Tuning a minibinder against an Aliidiomarina lipoprotein

The target is an ABC-type transport auxiliary lipoprotein component domain-containing protein from Aliidiomarina: MRRLLAVCFSGLLLAGCATSPQMPETVQINLPLRLSSPTQHLPLIQLQVQDQRGQSHVLRVEHNQDHAEFATTNVPLATLISEELAKHWRISSQSPLQLTLYIEDALIRVQHVNQEYQTSQTIRLRLQGQHRNHTITRRYQTVITGAPLRTADYERWQRSFNQGLTDTIQQLLDDPELQQWLRQQSQ

The starting binder is a 67-residue miniprotein: MRTLKDLIGDEILEIARERLLRGEPRVKIGDYSFIRARPVGRKNVKAIAVLDKNNEFLDYYIVQLER

Folding the sequences together gives this model.
Amino acid sequence: MRRLLAVCFSGLLLAGCATSPQMPETVQINLPLRLSSPTQHLPLIQLQVQDQRGQSHVLRVEHNQDHAEFATTNVPLATLISEELAKHWRISSQSPLQLTLYIEDALIRVQHVNQEYQTSQTIRLRLQGQHRNHTITRRYQTVITGAPLRTADYERWQRSFNQGLTDTIQQLLDDPELQQWLRQQSQ
Amino acid sequence: MRTLKDLIGDEILEIARERLLRGEPRVKIGDYSFIRARPVGRKNVKAIAVLDKNNEFLDYYIVQLER
Repeated sequence: MRRLLAVCFSGLLLAGCATSPQMPETVQINLPLRLSSPTQHLPLIQLQVQDQRGQSHVLRVEHNQDHAEFATTNVPLATLISEELAKHWRISSQSPLQLTLYIEDALIRVQHVNQEYQTSQTIRLRLQGQHRNHTITRRYQTVITGAPLRTADYERWQRSFNQGLTDTIQQLLDDPELQQWLRQQSQ
Repeated sequence: MRTLKDLIGDEILEIARERLLRGEPRVKIGDYSFIRARPVGRKNVKAIAVLDKNNEFLDYYIVQLER
């Protein structure tokens, strides 16, 4: 039994014929969410996080018309967010209370114009809740234009992305209308 | 649309890859342009950047190493 499962599983993996990793440089995600959010007595939640972005990367540095650098996350962004939310909510796949979080935008874009690096970033999340005949839709976003820099500073751009993502998720966790709706569903 | 595959299609992505690997500096197919990309921090990783009809960057994709 184990050898048949291992052969089928190993055969699928070995049939990939990949000989080396093709991972680009990644942004380290750190979400220092505040623990003071009131999460006690919230009902069990069936949570899905779905990535609906128009691009796979989270950082793009456009040096000129023919040269860009890019970075993604080492683990899918939806997985990272889902794991962070699970630290604040009680998650059960059997709960009739369904929350779906859509990642609509999550990019820090850096453009090199007139000898300066200019940044713009957008994080946009949409939360959709469903319980029986009751629904809620909430939107959270952060839009930031950073100060220009004359030299590349990838650490600063990574910190800026992490701060924007943290702030947007914190808006969700602190949303009093969502919290009220969730409490109403527990009874 | 979450991926270039969903937006453009595997066939076009593969045609662009082959033409770039044969040495074309820039490939245009329909409204999209394709150039070789330089990933941050990884010199042995090959990628292709995709630009729209306005020459704005859309996304990138990783290409398999050639034998």

The site centres on the target strand from His67 to Ala71, with Arg60 and Glu62 on another strand, loops around Glu25, Ser56 and Asp66, and helical Tyr154. At the start, the binder's second strand and the following loop, from Ile35 to Val40, lie against target Asp66, Glu69, Phe70 and Tyr154. Its fourth strand meets the region from target Gln55 to Glu62, and binder Arg26 forms a salt bridge with target Asp66. Every structure and binding outcome here comes from prediction, and nothing has been measured.

What does V40H do in the loop after the binder's second strand? Predicted affinity is higher, and this candidate becomes the current lead. Valine rested against target Glu69, Phe70 and Tyr154. In a shifted pose, histidine touches Glu25, Glu69 and Tyr154, hydrogen bonds to Glu69, and pairs its backbone with that of Phe70. A polar ring plausibly suits these acidic neighbours, though the backbone pairing may matter more.

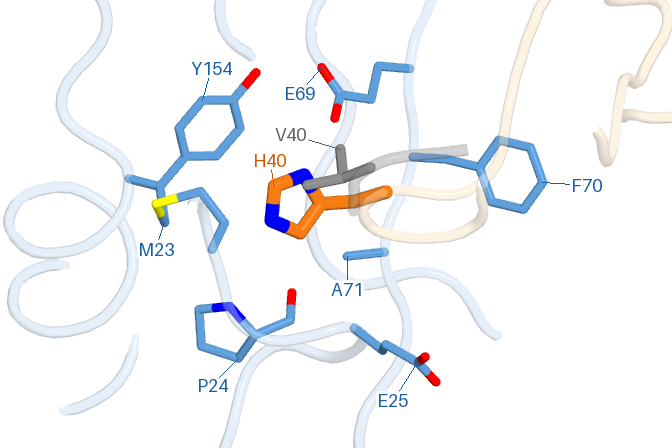
V40H, with the old side chain gray, the new one orange, and target residues including Glu25, Glu69, Phe70 and Tyr154 blue. These views use one predicted model apiece and draw its polar contacts as dashes; some don't hold up in repeat predictions, and the text doesn't count them.

How does F57L+D59A fare on the fourth strand? It is predicted to bind far more weakly, with no reliable pose. Binder Phe57 covered target Arg60, Glu62 and Ala68, while binder Asp59 only grazed Gln55. Losing the ring is a plausible cause, but the two mutations cannot be separated.

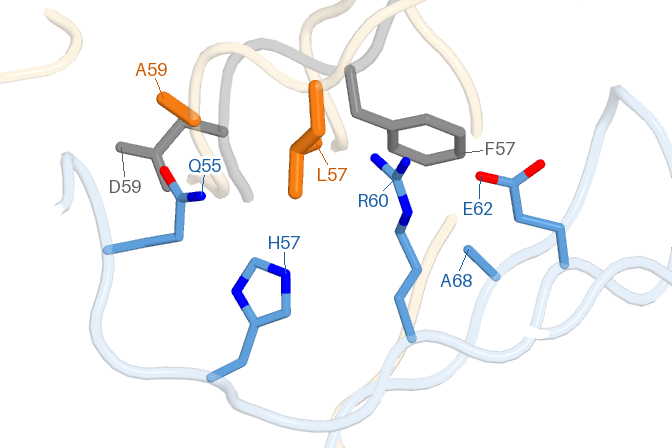
F57L+D59A beside target Gln55, His57, Arg60, Glu62 and Ala68.

What about I35M+A47F, on the second and third strands? By the model, this candidate is much less likely to bind, and its placement is uncertain. Binder Ile35 sat against target Asp66 and His67, and binder Ala47 against Phe70. A large ring may crowd Phe70, or flexible methionine may fit poorly.

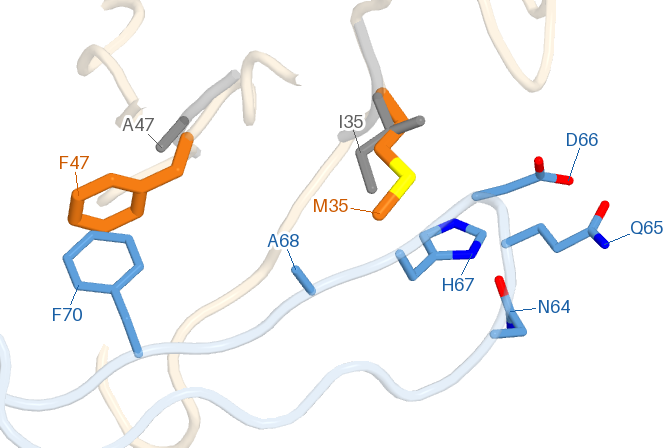
I35M+A47F, laid onto the earlier pose, near target Asp66, His67 and Phe70.

Can two binder arginines turn acidic, as in R26D+R36E? Predicted affinity is far lower, and no convincing complex forms. Arg26 hydrogen bonded to the backbone of target Gln65, and Arg36 made backbone bonds with target Asp66 and Ala68. Added negative charge near Asp66 may be repelled, though neither mutation is tested alone.

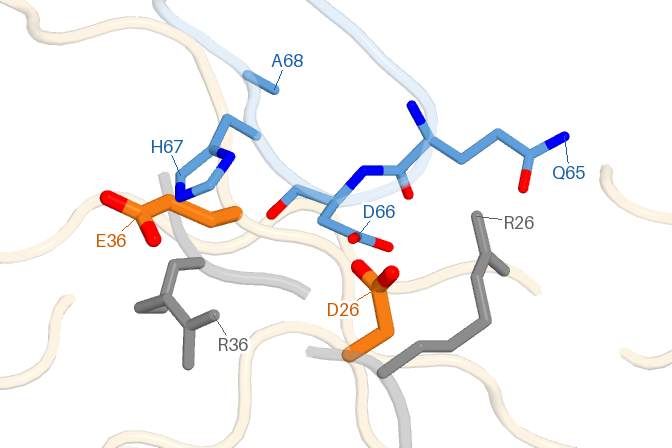
R26D+R36E, laid onto the earlier pose, near target Gln65, Asp66 and Ala68.

What does one added hydroxyl do, in F57Y? Predicted affinity is about the same, so the current lead stays. Tyrosine keeps the contacts with target Arg60, Glu62 and Ala68 and adds Phe70. Binder Asp59 gains hydrogen bonds to target Ser56 and His57, while binder Pro25 leaves target Asp66. Either ring seems to serve.

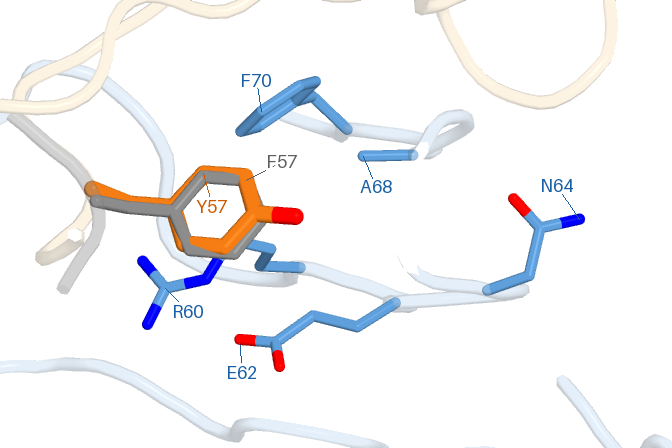
F57Y among target Arg60, Glu62, Ala68 and Phe70.

Does M1G, at the binder's very tip, make a difference? The candidate is far less likely to bind, by the model, and has no dependable pose. Met1 had no lasting contact with the target, so the contacts do not explain this.

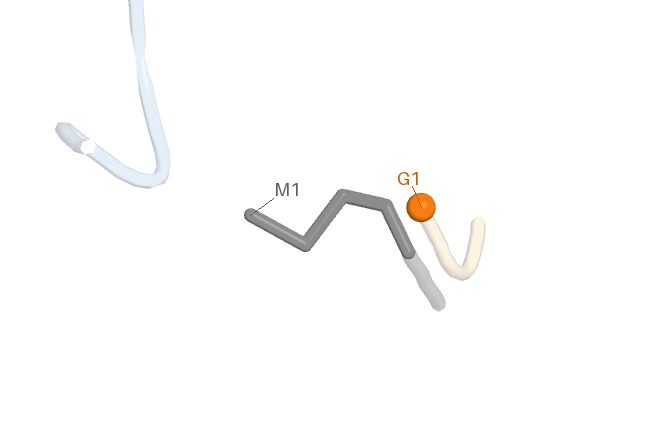
M1G, laid onto the earlier pose, with no target residue close enough to draw.

What if the fourth strand takes a positive charge, with F57R? Binding is predicted to be much weaker, and the binder cannot be placed with confidence. Arginine might have paired with target Glu62, but it would also lie near target Arg60 and give up the ring that covered both. This patch appears to prefer an aromatic face.

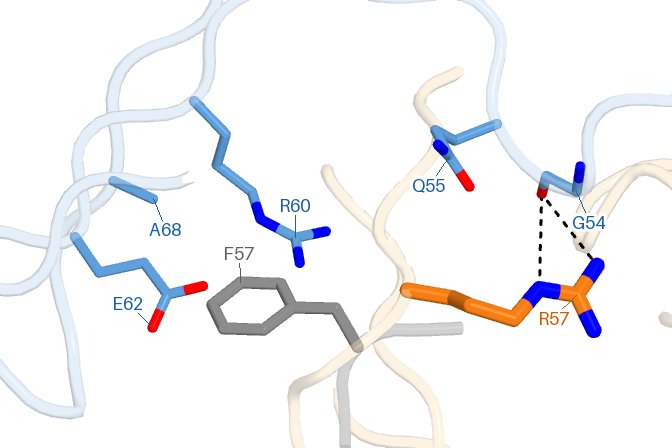
F57R near target Arg60, Glu62 and Ala68.

How does the second strand respond to A37M? Predicted affinity is much lower, again without a trustworthy pose. Binder Ala37 nestled against target Ala68, between binder residues that make backbone bonds to the target. A long side chain probably holds the strands apart.

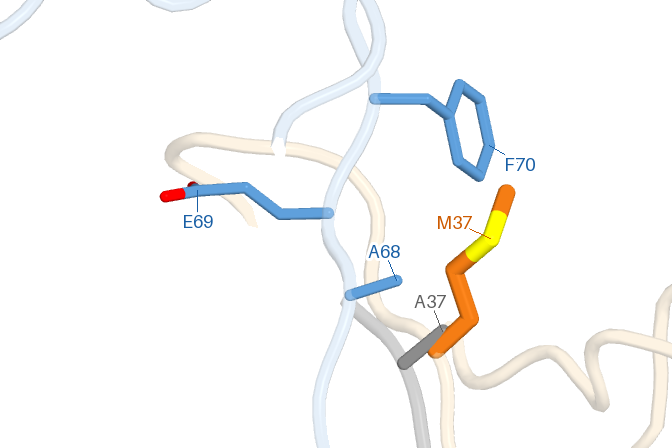
A37M beside target Ala68, Glu69 and Phe70.

And removing a hydroxyl from the fourth strand, with Y60F? This candidate is predicted to bind far more tightly and takes over as the current lead. Phenylalanine retains tyrosine's contacts with target His57, Arg60 and Phe70 and adds Ala68. Binder Asp59 also engages target Ser56, and binder Arg42 reaches target Glu25. The hydroxyl had no evident bonding partner on the target, so a plain ring may be cheaper to bury.

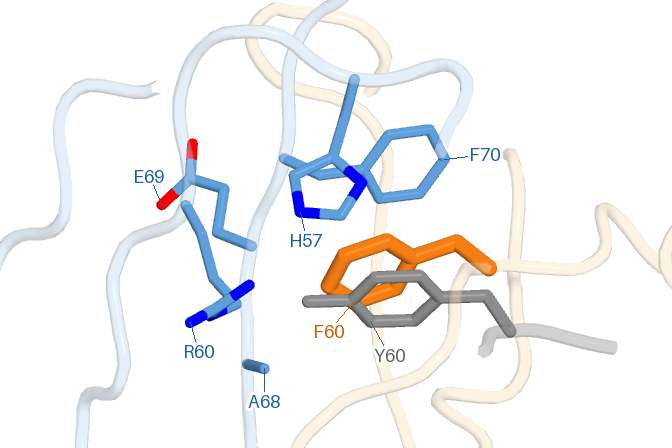
Y60F among target His57, Arg60, Ala68 and Phe70.

What does M1G do in this new background? Predicted affinity is far lower. Binder Met1 only brushed target Asp51, Gln55 and Ser56, and glycine makes no lasting contact as the pose shifts. Such faint contacts hardly account for so large a drop.

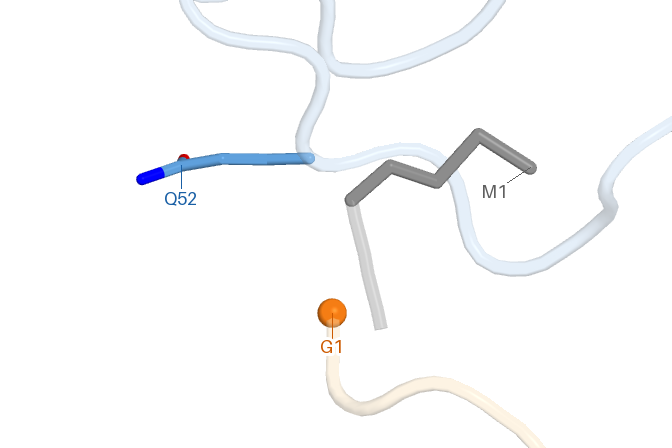
M1G near target Gln52, with the old binder laid onto the new pose.

What happens with R38K+F57Y, which alters both contacting strands? By the model it is more likely to bind, and both mutations enter the current lead. Binder Lys38 keeps arginine's backbone bonds to target Ala68 and Phe70 and still lies along Glu69, but loses the salt bridge to it. Binder Tyr57 makes the same contacts as phenylalanine. The contacts do not explain the gain, and since F57Y was neutral in an earlier background, neither mutation can claim it alone.

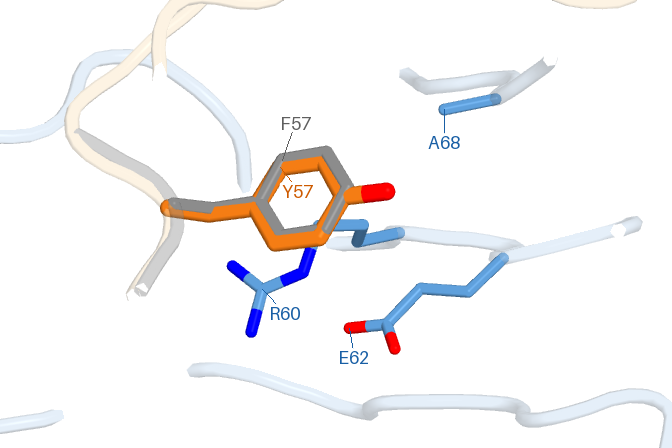
F57Y near target Arg60, Glu62 and Ala68, with the old binder laid onto the new pose.

Where does L13Y+H40I, in the second helix and a loop, leave us? Predicted affinity is essentially unchanged, and the current lead stands. Binder position 13 stays off the interface. In a shifted pose, binder Ile40 gives up the hydrogen bond to target Glu69, touches Leu59, Glu69, Phe70 and Tyr154, and preserves the backbone bond with Phe70. Wider nonpolar contact may compensate for the lost polar bond.

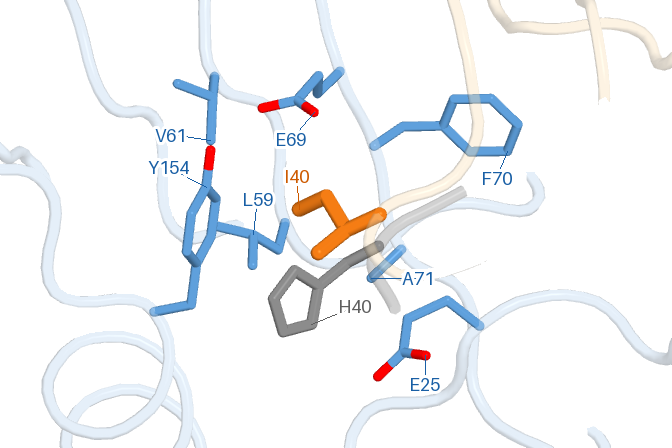
H40I near target Leu59, Glu69, Phe70 and Tyr154.

How about I35F+E66V, on the second strand and the binder's tail? The pair is predicted to bind much more weakly. Binder Phe35 adds target Ala68 to isoleucine's contacts, and binder Arg42 gains a salt bridge to target Glu25. However, binder Arg36 loses its backbone bond with Ala68, and His40 no longer rests on target Glu69. The ring may wedge the strands apart, although an effect of binder Val66, which has no stable target contact, cannot be excluded.

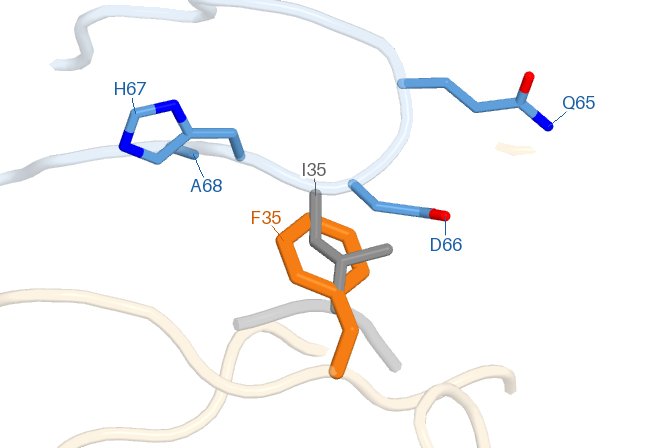
I35F beside target Asp66, His67 and Ala68.

What follows from R36M, on the same strand? The model makes binding far less likely. Binder Arg36 bonded to target Ala68 through its backbone, yet methionine loses steady contact altogether. The pose shifts, binder Ala37 and Lys38 also let go of Ala68, and binder Met1 settles against target Asp51 and Ser56. Arginine's charge may help position this strand near target Asp66, which would also fit the R36E candidate.

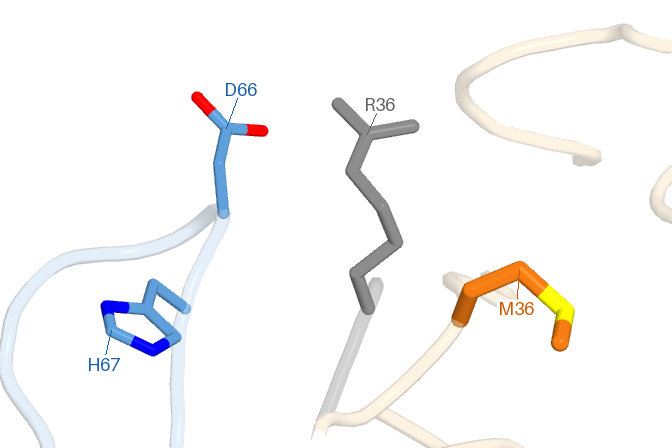
R36M near target Asp66 and His67.

Does a single methyl group count, as in I35V? Predicted affinity is far lower. Valine still touches target Asp66 but no longer His67. As the pose shifts, backbone bonds from binder Arg36 to target Ala68 and from binder Lys38 to Phe70 disappear. Together with the methionine and phenylalanine candidates, this suggests that isoleucine's particular shape helps seat the strand.

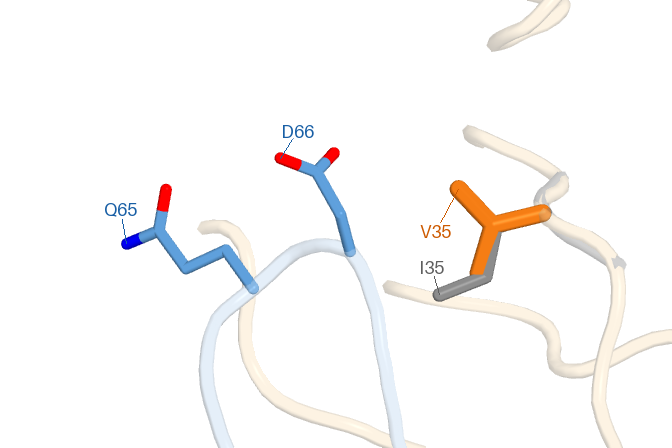
I35V near target Gln65 and Asp66, with the old binder laid onto the new pose.

What does a short, neutral side chain do, in K38N? This candidate is predicted to bind far more weakly. Lysine lay along target Glu69 and made backbone bonds with Ala68 and Phe70, whereas asparagine only skims all three. Binder His40 also loses its packing against Glu69. A long, positive side chain, whether arginine or lysine, seems to hold the strand beside this glutamate.

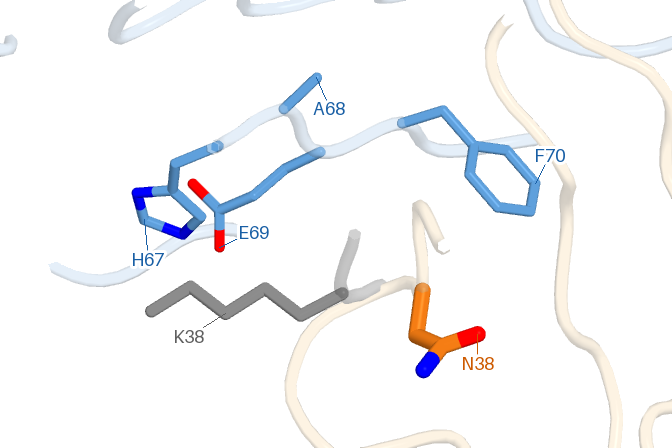
K38N beside target Ala68, Glu69 and Phe70.

The best design overall carries R38K+V40H+F57Y+Y60F. It is predicted to bind far more tightly than the starting binder, with a confidently modelled interface.

Its sequence is: MRTLKDLIGDEILEIARERLLRGEPRVKIGDYSFIRAKPHGRKNVKAIAVLDKNNEYLDFYIVQLER

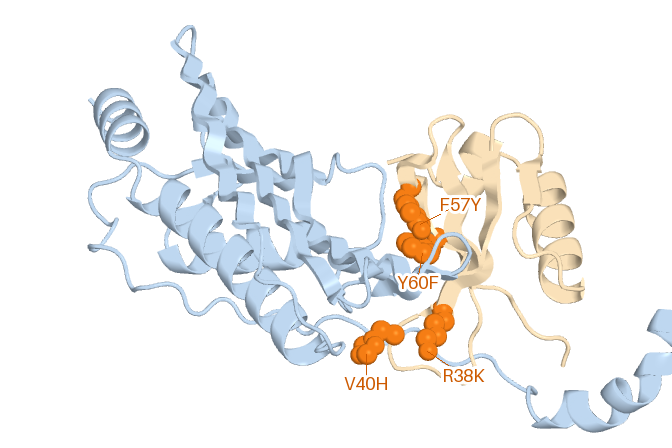
The final complex, with the target pale blue, the binder pale orange and the side chains that differ from the start as orange spheres.

So what does this target want? The predictions favor a binder strand that pairs backbone to backbone with target Ala68 and Phe70, through binder positions 36, 38 and 40. Along it they favor isoleucine at 35, arginine at 36, a small residue at 37, lysine or arginine at 38, and histidine or isoleucine at 40. On the binder's fourth strand they favor phenylalanine or tyrosine at 57, over target Arg60 and Glu62, and phenylalanine at 60, against target His57 and Phe70. Between these rings, binder Asp59 hydrogen bonds to target Ser56 and His57.

The predictions argue against bulk at binder position 37, reshaping 35, removing positive charge at 36 or 38, and losing the ring at 57. Acid at 26 and bulk at 47 are suspect, though each appears only in a pair. They also favor keeping binder Met1, for reasons the contacts do not reveal.